# Fitting a helical minibinder to a DUF6944 protein

A lone methionine lies among the leucines and isoleucines on one helical face of the target, a DUF6944 family repetitive protein from Pontibacillus. The sequence used here may represent a single domain.

Target sequence: MERETFGAWVVAIGTTLAALGNTPSLSLPSTLSKDLDVVGNVLQGTGSAFLADTEDAFTLNKLGNMIQATGNSTVVSGLLLPVEEQTRLSLLIKGNLLQALGSGTSLAEALSEEQTLLNLYIIYGDLLQMIGNSLQALAEGKELKGQNAQTLESIGNWIQAIGSYFSLYATQINHH

The binder is an 80-residue miniprotein with two helices.

Starting sequence: KMSPDEEEELILLALGIILIVIALFVLDEIEELIKVDDDDDDDDDDEEEEKALKLIRRLKKLLIILKNQLEEMYRRIRRR

Backbone model:
């Protein structure tokens, strides 16, 4: 129980830092915005990997967390590697789609279990994170086409962060 | 007819179904942005785009399955 809450806190801090780095109205220096995005995704990936490790058996939730960690690593690669903008955006799209797939995989396990109000919080956490990552991928796809999608990227990050706090709340209540 | 807890579950399930529809719409928009022309284009640059399209298609399949599951749960509670 304490291990799952710790992993969920690491993910939630990571999503919040990435969301702050992707909030244009804060007018942050570009280096700080990038650092927040990188550190945020590293924390998300580390937290997801830790959550996967808390599962004793190979479950869909374990797989979903492993896929999410892979997605976070892909995003970090896109942010840090000295590649052309098109390749960077492609890595970000793939990383965000992997995270969405990971959240959807965890959602599939939640739907296979007995439905309680607590389990619905798990479901909404996974849904919100999936939507948030999909919106980020959409924003990055628009950037590939030369459109400014900074606001959409930011909205996607904050929805993902909100979803991560739903998942965190679920770990603090006795659940399956 | 229905307890307050059952009403709350129906509302949450309906919201979940709406969120999945929104997610499917977003994925459709991403797919349109990434998709190359419908022509047969075998350019090597297409490998990266094909990987992204495969991910989108997997996500859409998963979301449709999840939507069907939520709809079935909604109908079971409604039927009671």

All structures and outcomes are computed rather than measured, with each effect judged by comparing predicted interfaces. Each mutant is made from the current lead, the best binder up to that point, and mutations always refer to the binder.

## The hydrophobic stretch of helix 1

The first mutant, I30→Q/L55→M, alters one residue in each helix. Neither original residue has assignable contacts, because the starting design cannot be placed reliably on the target. The mutant scores below the start. Its placement is also uncertain, so contacts cannot explain the drop.

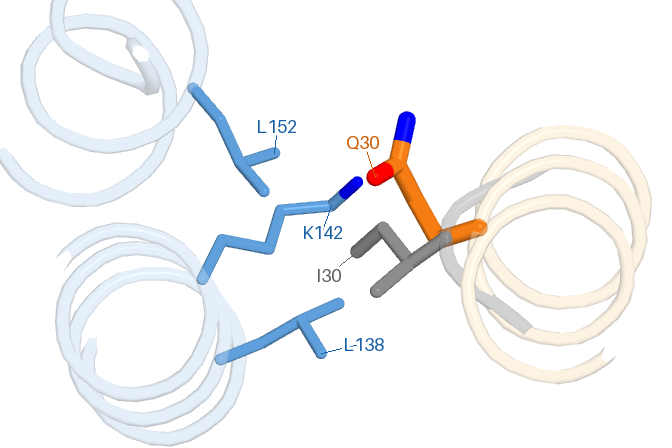
I30→Q with the old binder overlaid on the new pose, showing the old side chain in gray, the new one in orange, and target L138, K142 and L152 in blue. Only one of the repeated predictions is pictured each time, with dashes for its possible hydrogen bonds; the text goes by what most predictions agree on, which may be fewer bonds.

L19→Y exchanges a helix 1 leucine with no established partner for a larger aromatic residue. Computed binding goes down. No dependable pose emerges to show why.

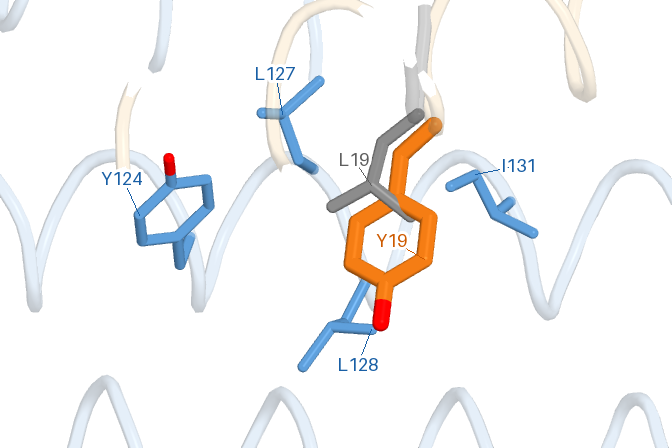
L19→Y with target Y124, L127, L128 and I131.

G16→L/L33→D adds a hydrophobic side chain at one point on helix 1 and puts a charge in place of another, again where contacts are unknown. The pair is predicted to be damaging. The binder's position stays unresolved, and the two effects cannot be separated.

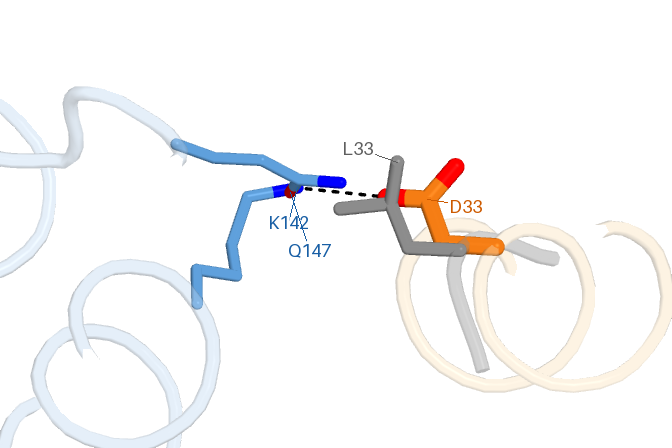
L33→D with target K142 and Q147, the old binder overlaid on the new pose.

V26→N puts a polar amide in place of a valine whose partners are likewise undefined. The prediction is essentially unchanged, and the start remains the current lead. Since neither design docks convincingly, this says little about what position 26 needs in a formed interface.

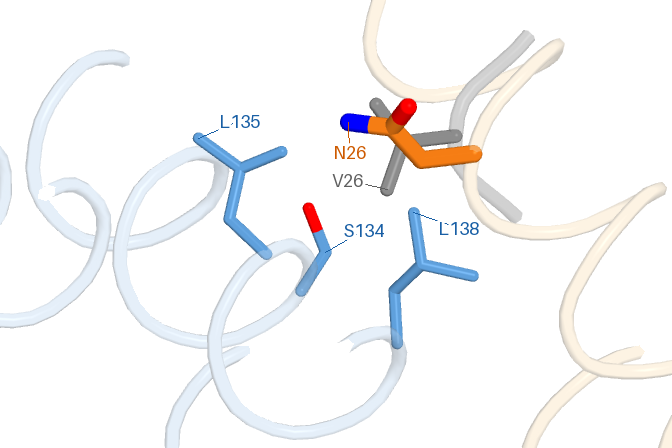
V26→N with target S134, L135 and L138.

L15→V/D44→G shortens a helix 1 side chain and removes a charge from the acidic run at the start of helix 2. Neither original has known contacts. This mutant scores far above the start and becomes the current lead.

The binder now has a credible pose, yet neither V15 nor G44 touches the target consistently, so direct contacts do not explain the gain. A flexible glycine might let the helices settle differently, but neither mutation can be credited alone.

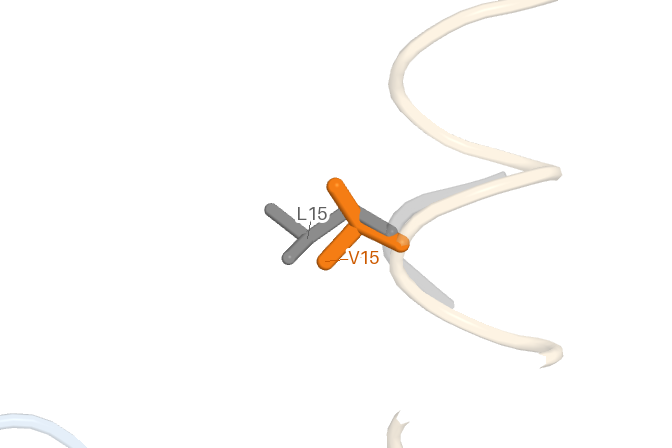
L15→V with the old binder overlaid on the new pose and no target residue near enough to draw.

## The surface around target M130 and I131

I22→V/A23→V shrinks one side chain and enlarges its neighbor, both of which rest against target I131. The mutant comes out behind the current lead in the prediction.

Both valines still meet target I131, and V23 also reaches target M130, but the binder shifts. Binder V15 gains target Y124, binder L19 trades target L128 for L127 and I131, and binder I30 loses target L97 and S134. Extra bulk at position 23 may lever the helix out of place, although the shorter residue at 22 could also contribute.

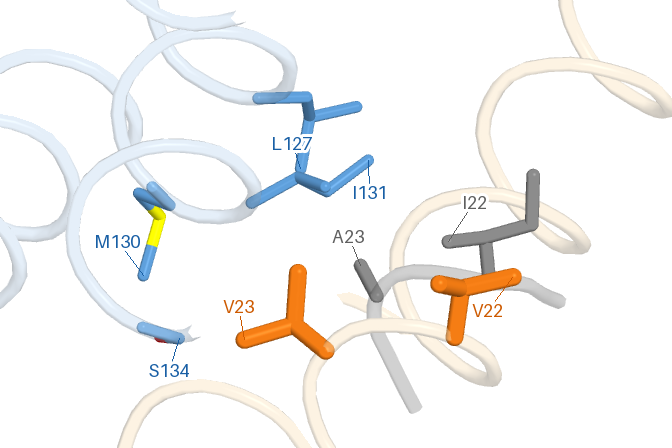
I22→V/A23→V with target L127, M130, I131 and S134.

V26→I adds one carbon to a side chain lying against target S134. Computed binding falls. The isoleucine contacts both S134 and L135 on the target, and the pose moves. Binder L19 leaves target Y124 for L127 and I131, and binder I20 gains target L127, while binder I22 loses target I131 and binder I30 loses target L97. The added local contact appears to cost a better fit along the helix.

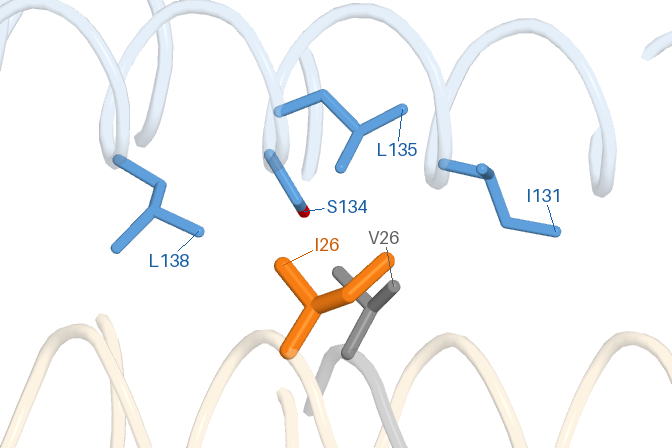
V26→I with target I131, S134, L135 and L138.

L27→W/I30→L replaces a leucine that contacts target M130 and an isoleucine that contacts target L97, S134 and L138. The combination is predicted to be severely damaging. No reliable pose remains. Tryptophan may be too large for the space beside the methionine, but the change of shape at position 30 cannot be excluded as a cause.

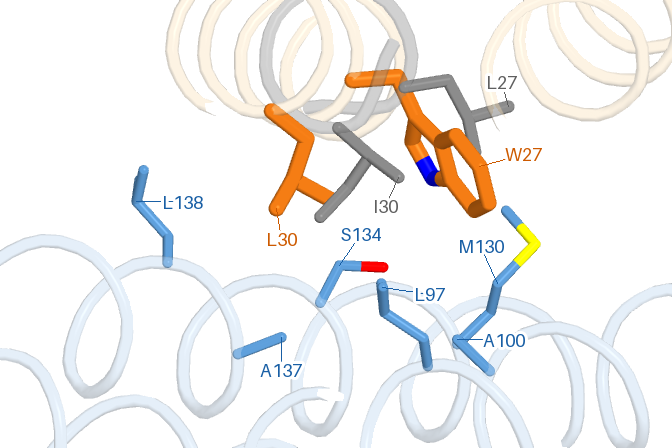
L27→W/I30→L with target L97, A100, M130, S134, A137 and L138.

In L19→R/I34→T, the original leucine lies against target Y124 and L128, while the isoleucine has no persistent partner. The mutant scores far below the current lead and can no longer be placed with confidence. Burying arginine's charge in a hydrophobic patch is a plausible cause, though T34 may share the blame. Together with the earlier tyrosine result, this suggests that position 19 prefers a moderately sized aliphatic residue.

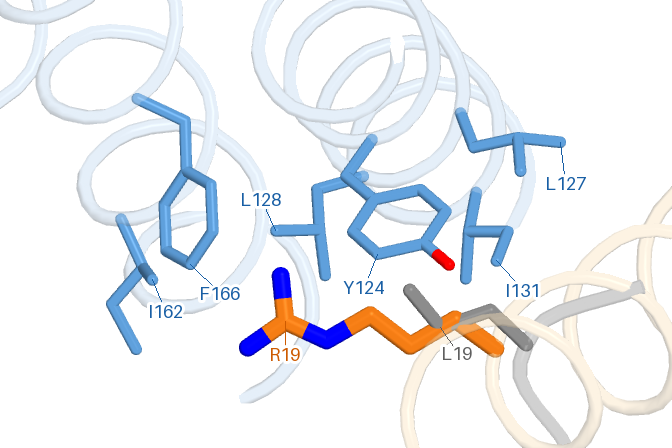
L19→R overlaid on the earlier design's pose, with target Y124, L127, L128, I131, I162 and F166.

## Helix 2 and the end of helix 1

L55→A/Q69→G trims two helix 2 residues, a leucine resting on target L101 and a glutamine that grazes target Q115. Computed binding goes down. Neither replacement keeps a stable contact, and binder L59 loses target G104. Lost hydrophobic packing could account for this, as could glycine's tendency to destabilize a helix.

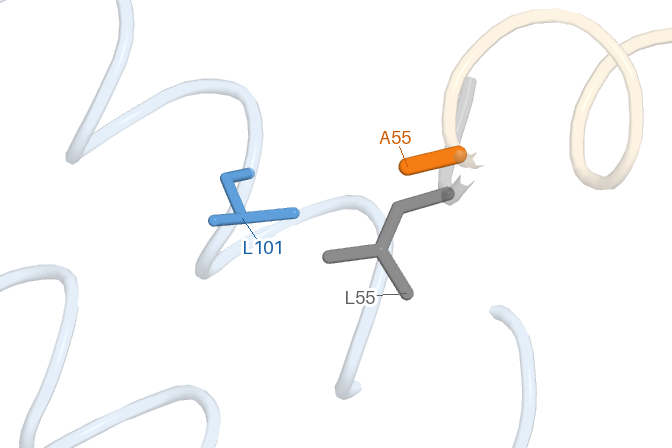
L55→A with target L101.

L33→I/I64→R changes the branching of a residue that meets target L138 and puts a charge at a position with no regular target contact. The mutant falls behind in the prediction. Its pose is uncertain, leaving no contacts from which to tell which mutation matters.

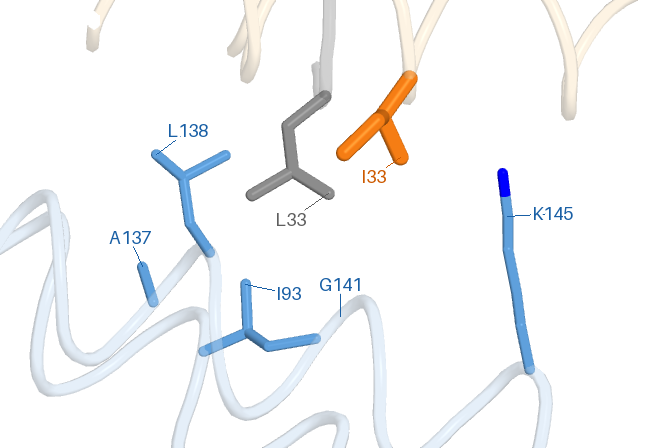
L33→I with target I93, A137, L138, G141 and K145.

D37→I replaces an aspartate near the end of helix 1 that makes no lasting contact with the target. Computed binding rises sharply, and this mutant becomes the current lead.

The isoleucine only brushes target I93. Elsewhere, binder L19 gains target L127, while binder L55, L59 and L62 lose target L101, G104 and A108, respectively. These contacts hardly explain so large a gain. Removing a charge beside a hydrophobic surface may help, and isoleucine may support the helix better than aspartate does.

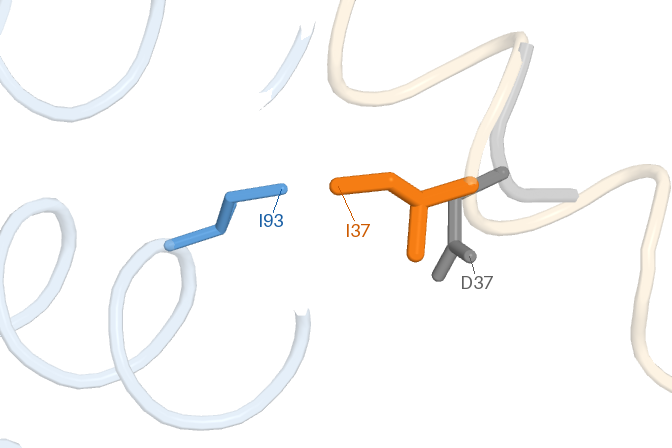
D37→I with target I93.

L63→N alters a helix 2 leucine in light contact with target L107, L127 and M130. The mutant comes out far behind in the prediction. A well-defined pose is lost with this one mutation, so even a lightly touching residue can matter. Asparagine probably lacks hydrogen-bond partners among these nonpolar groups, and it is also a poorer helix former.

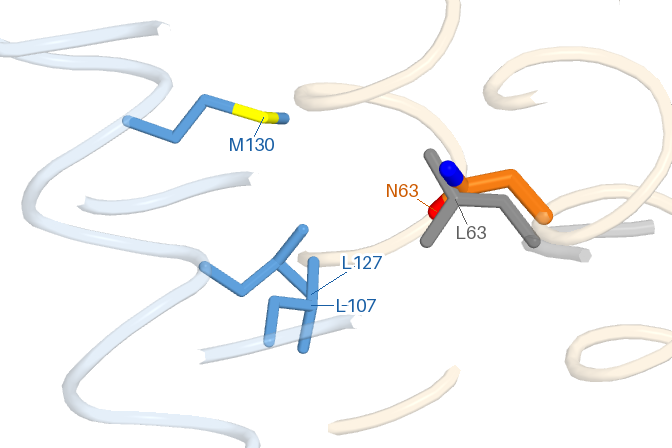
L63→N overlaid on the earlier design's pose, with target L107, L127 and M130.

## The patch around target L97, S134 and L138

I30→Y/L33→A enlarges the residue that meets target L97, S134 and L138 and shrinks the one covering target A137 and L138. Computed binding drops steeply. The binder has no trustworthy placement, perhaps because tyrosine crowds the patch, because alanine leaves it uncovered, or both.

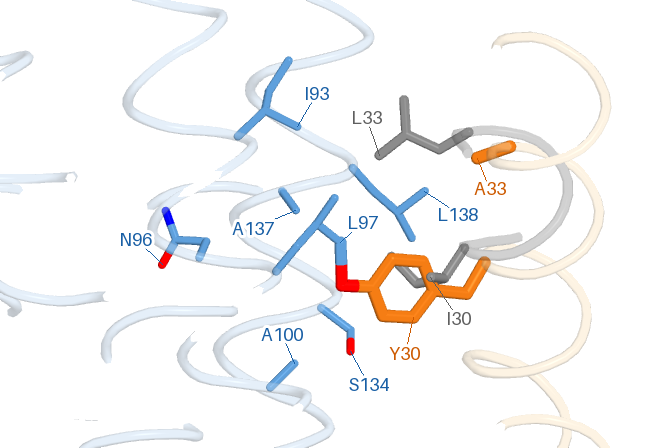
I30→Y/L33→A with target I93, N96, L97, A100, S134, A137 and L138.

D5→E/I30→T lengthens an acidic residue with no consistent target contact and replaces the same isoleucine, against target L97, S134 and L138, with a smaller, more polar residue. The pair is predicted to be advantageous and is carried forward into the current lead.

Binder E5 still has no regular partner, and T30 touches the same three target residues only lightly. Binder I34 now reaches target L97, and binder A52 and L55 meet target L101, although binder V26 loses target S134 and binder L59 loses target M130. A smaller residue at 30 may let its neighbors settle closer, but its effect is not isolated from that of E5.

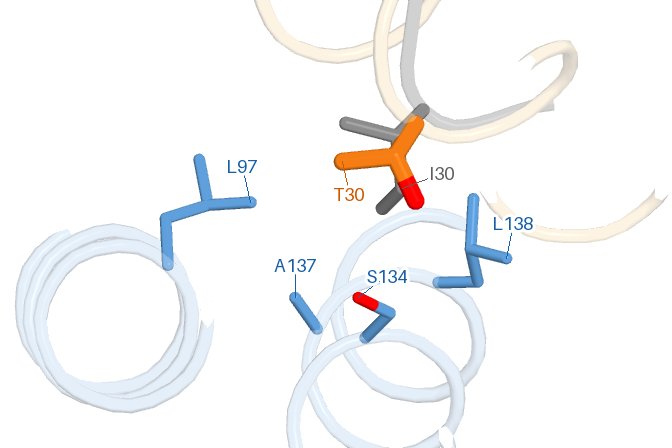
I30→T with target L97, S134, A137 and L138.

V26→I/L55→I modifies residues that now rest on target L135 and L101, respectively. The mutant scores far below the current lead. Both isoleucines keep those partners, but binder I22 loses target I131, binder A52 loses target L101, and binder L59 loses target L107. The first of these losses also occurs with V26→I alone, suggesting that added bulk at 26 disturbs nearby packing. The altered branching at 55 may add to the cost.

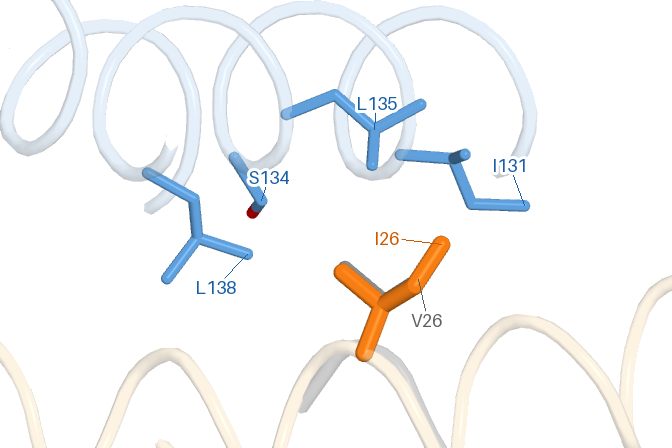
V26→I with target I131, S134, L135 and L138.

## The whole interface

The best design overall carries D5→E/L15→V/I30→T/D37→I/D44→G. It scores far above the start, and its interface is predicted with confidence.

Final sequence: KMSPEEEEELILLAVGIILIVIALFVLDETEELIKVIDDDDDDGDDEEEEKALKLIRRLKKLLIILKNQLEEMYRRIRRR

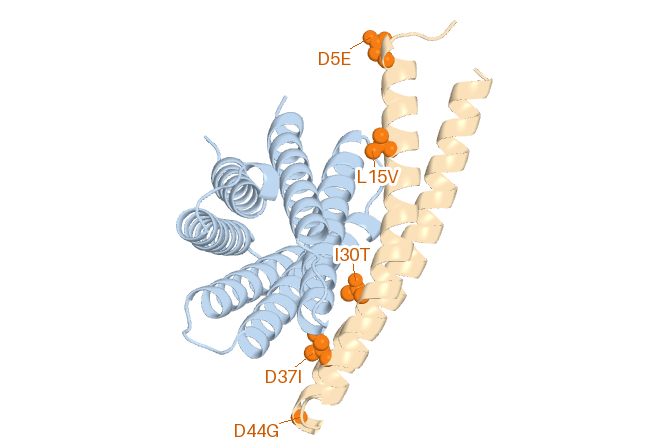
The final complex, with the target in pale blue, the binder in pale orange, and side chains that differ from the start as orange spheres.

The predictions favor two helices that present mostly aliphatic side chains to the target's hydrophobic face. On helix 1, binder L12 contacts target L120, Y121 and Y124, with a backbone hydrogen bond to Y124. Binder L19, I22, A23, V26 and L27 cover target L127, L128, M130, I131 and L135. Farther along, binder E29, L33, I34 and I37 cover target I93, L97, A137 and L138, and binder D41 in the loop forms a salt bridge with target K94.

On helix 2, binder A52, L55 and I56 surround target L101. Binder L59, L62, L63, L66 and L70 continue the strip across target G104, L107, A108, L111, Q115, L120, I123 and L127. Several of these binder positions are never mutated, so their roles rest on the modelled structure alone.

Single mutations give the clearest predicted preferences in the binder: leucine over asparagine at 63, isoleucine over aspartate at 37, and valine over isoleucine at 26. Evidence mostly from paired mutations favors leucine at 19, 27, 33 and 55, alanine at 23, and a compact residue such as threonine at 30. Binder V15 and G44 are favored as a pair, for reasons the contacts leave open. The predictions argue against charges or large aromatic rings within the hydrophobic strip, and against extra bulk that gains one contact while displacing others along the helix.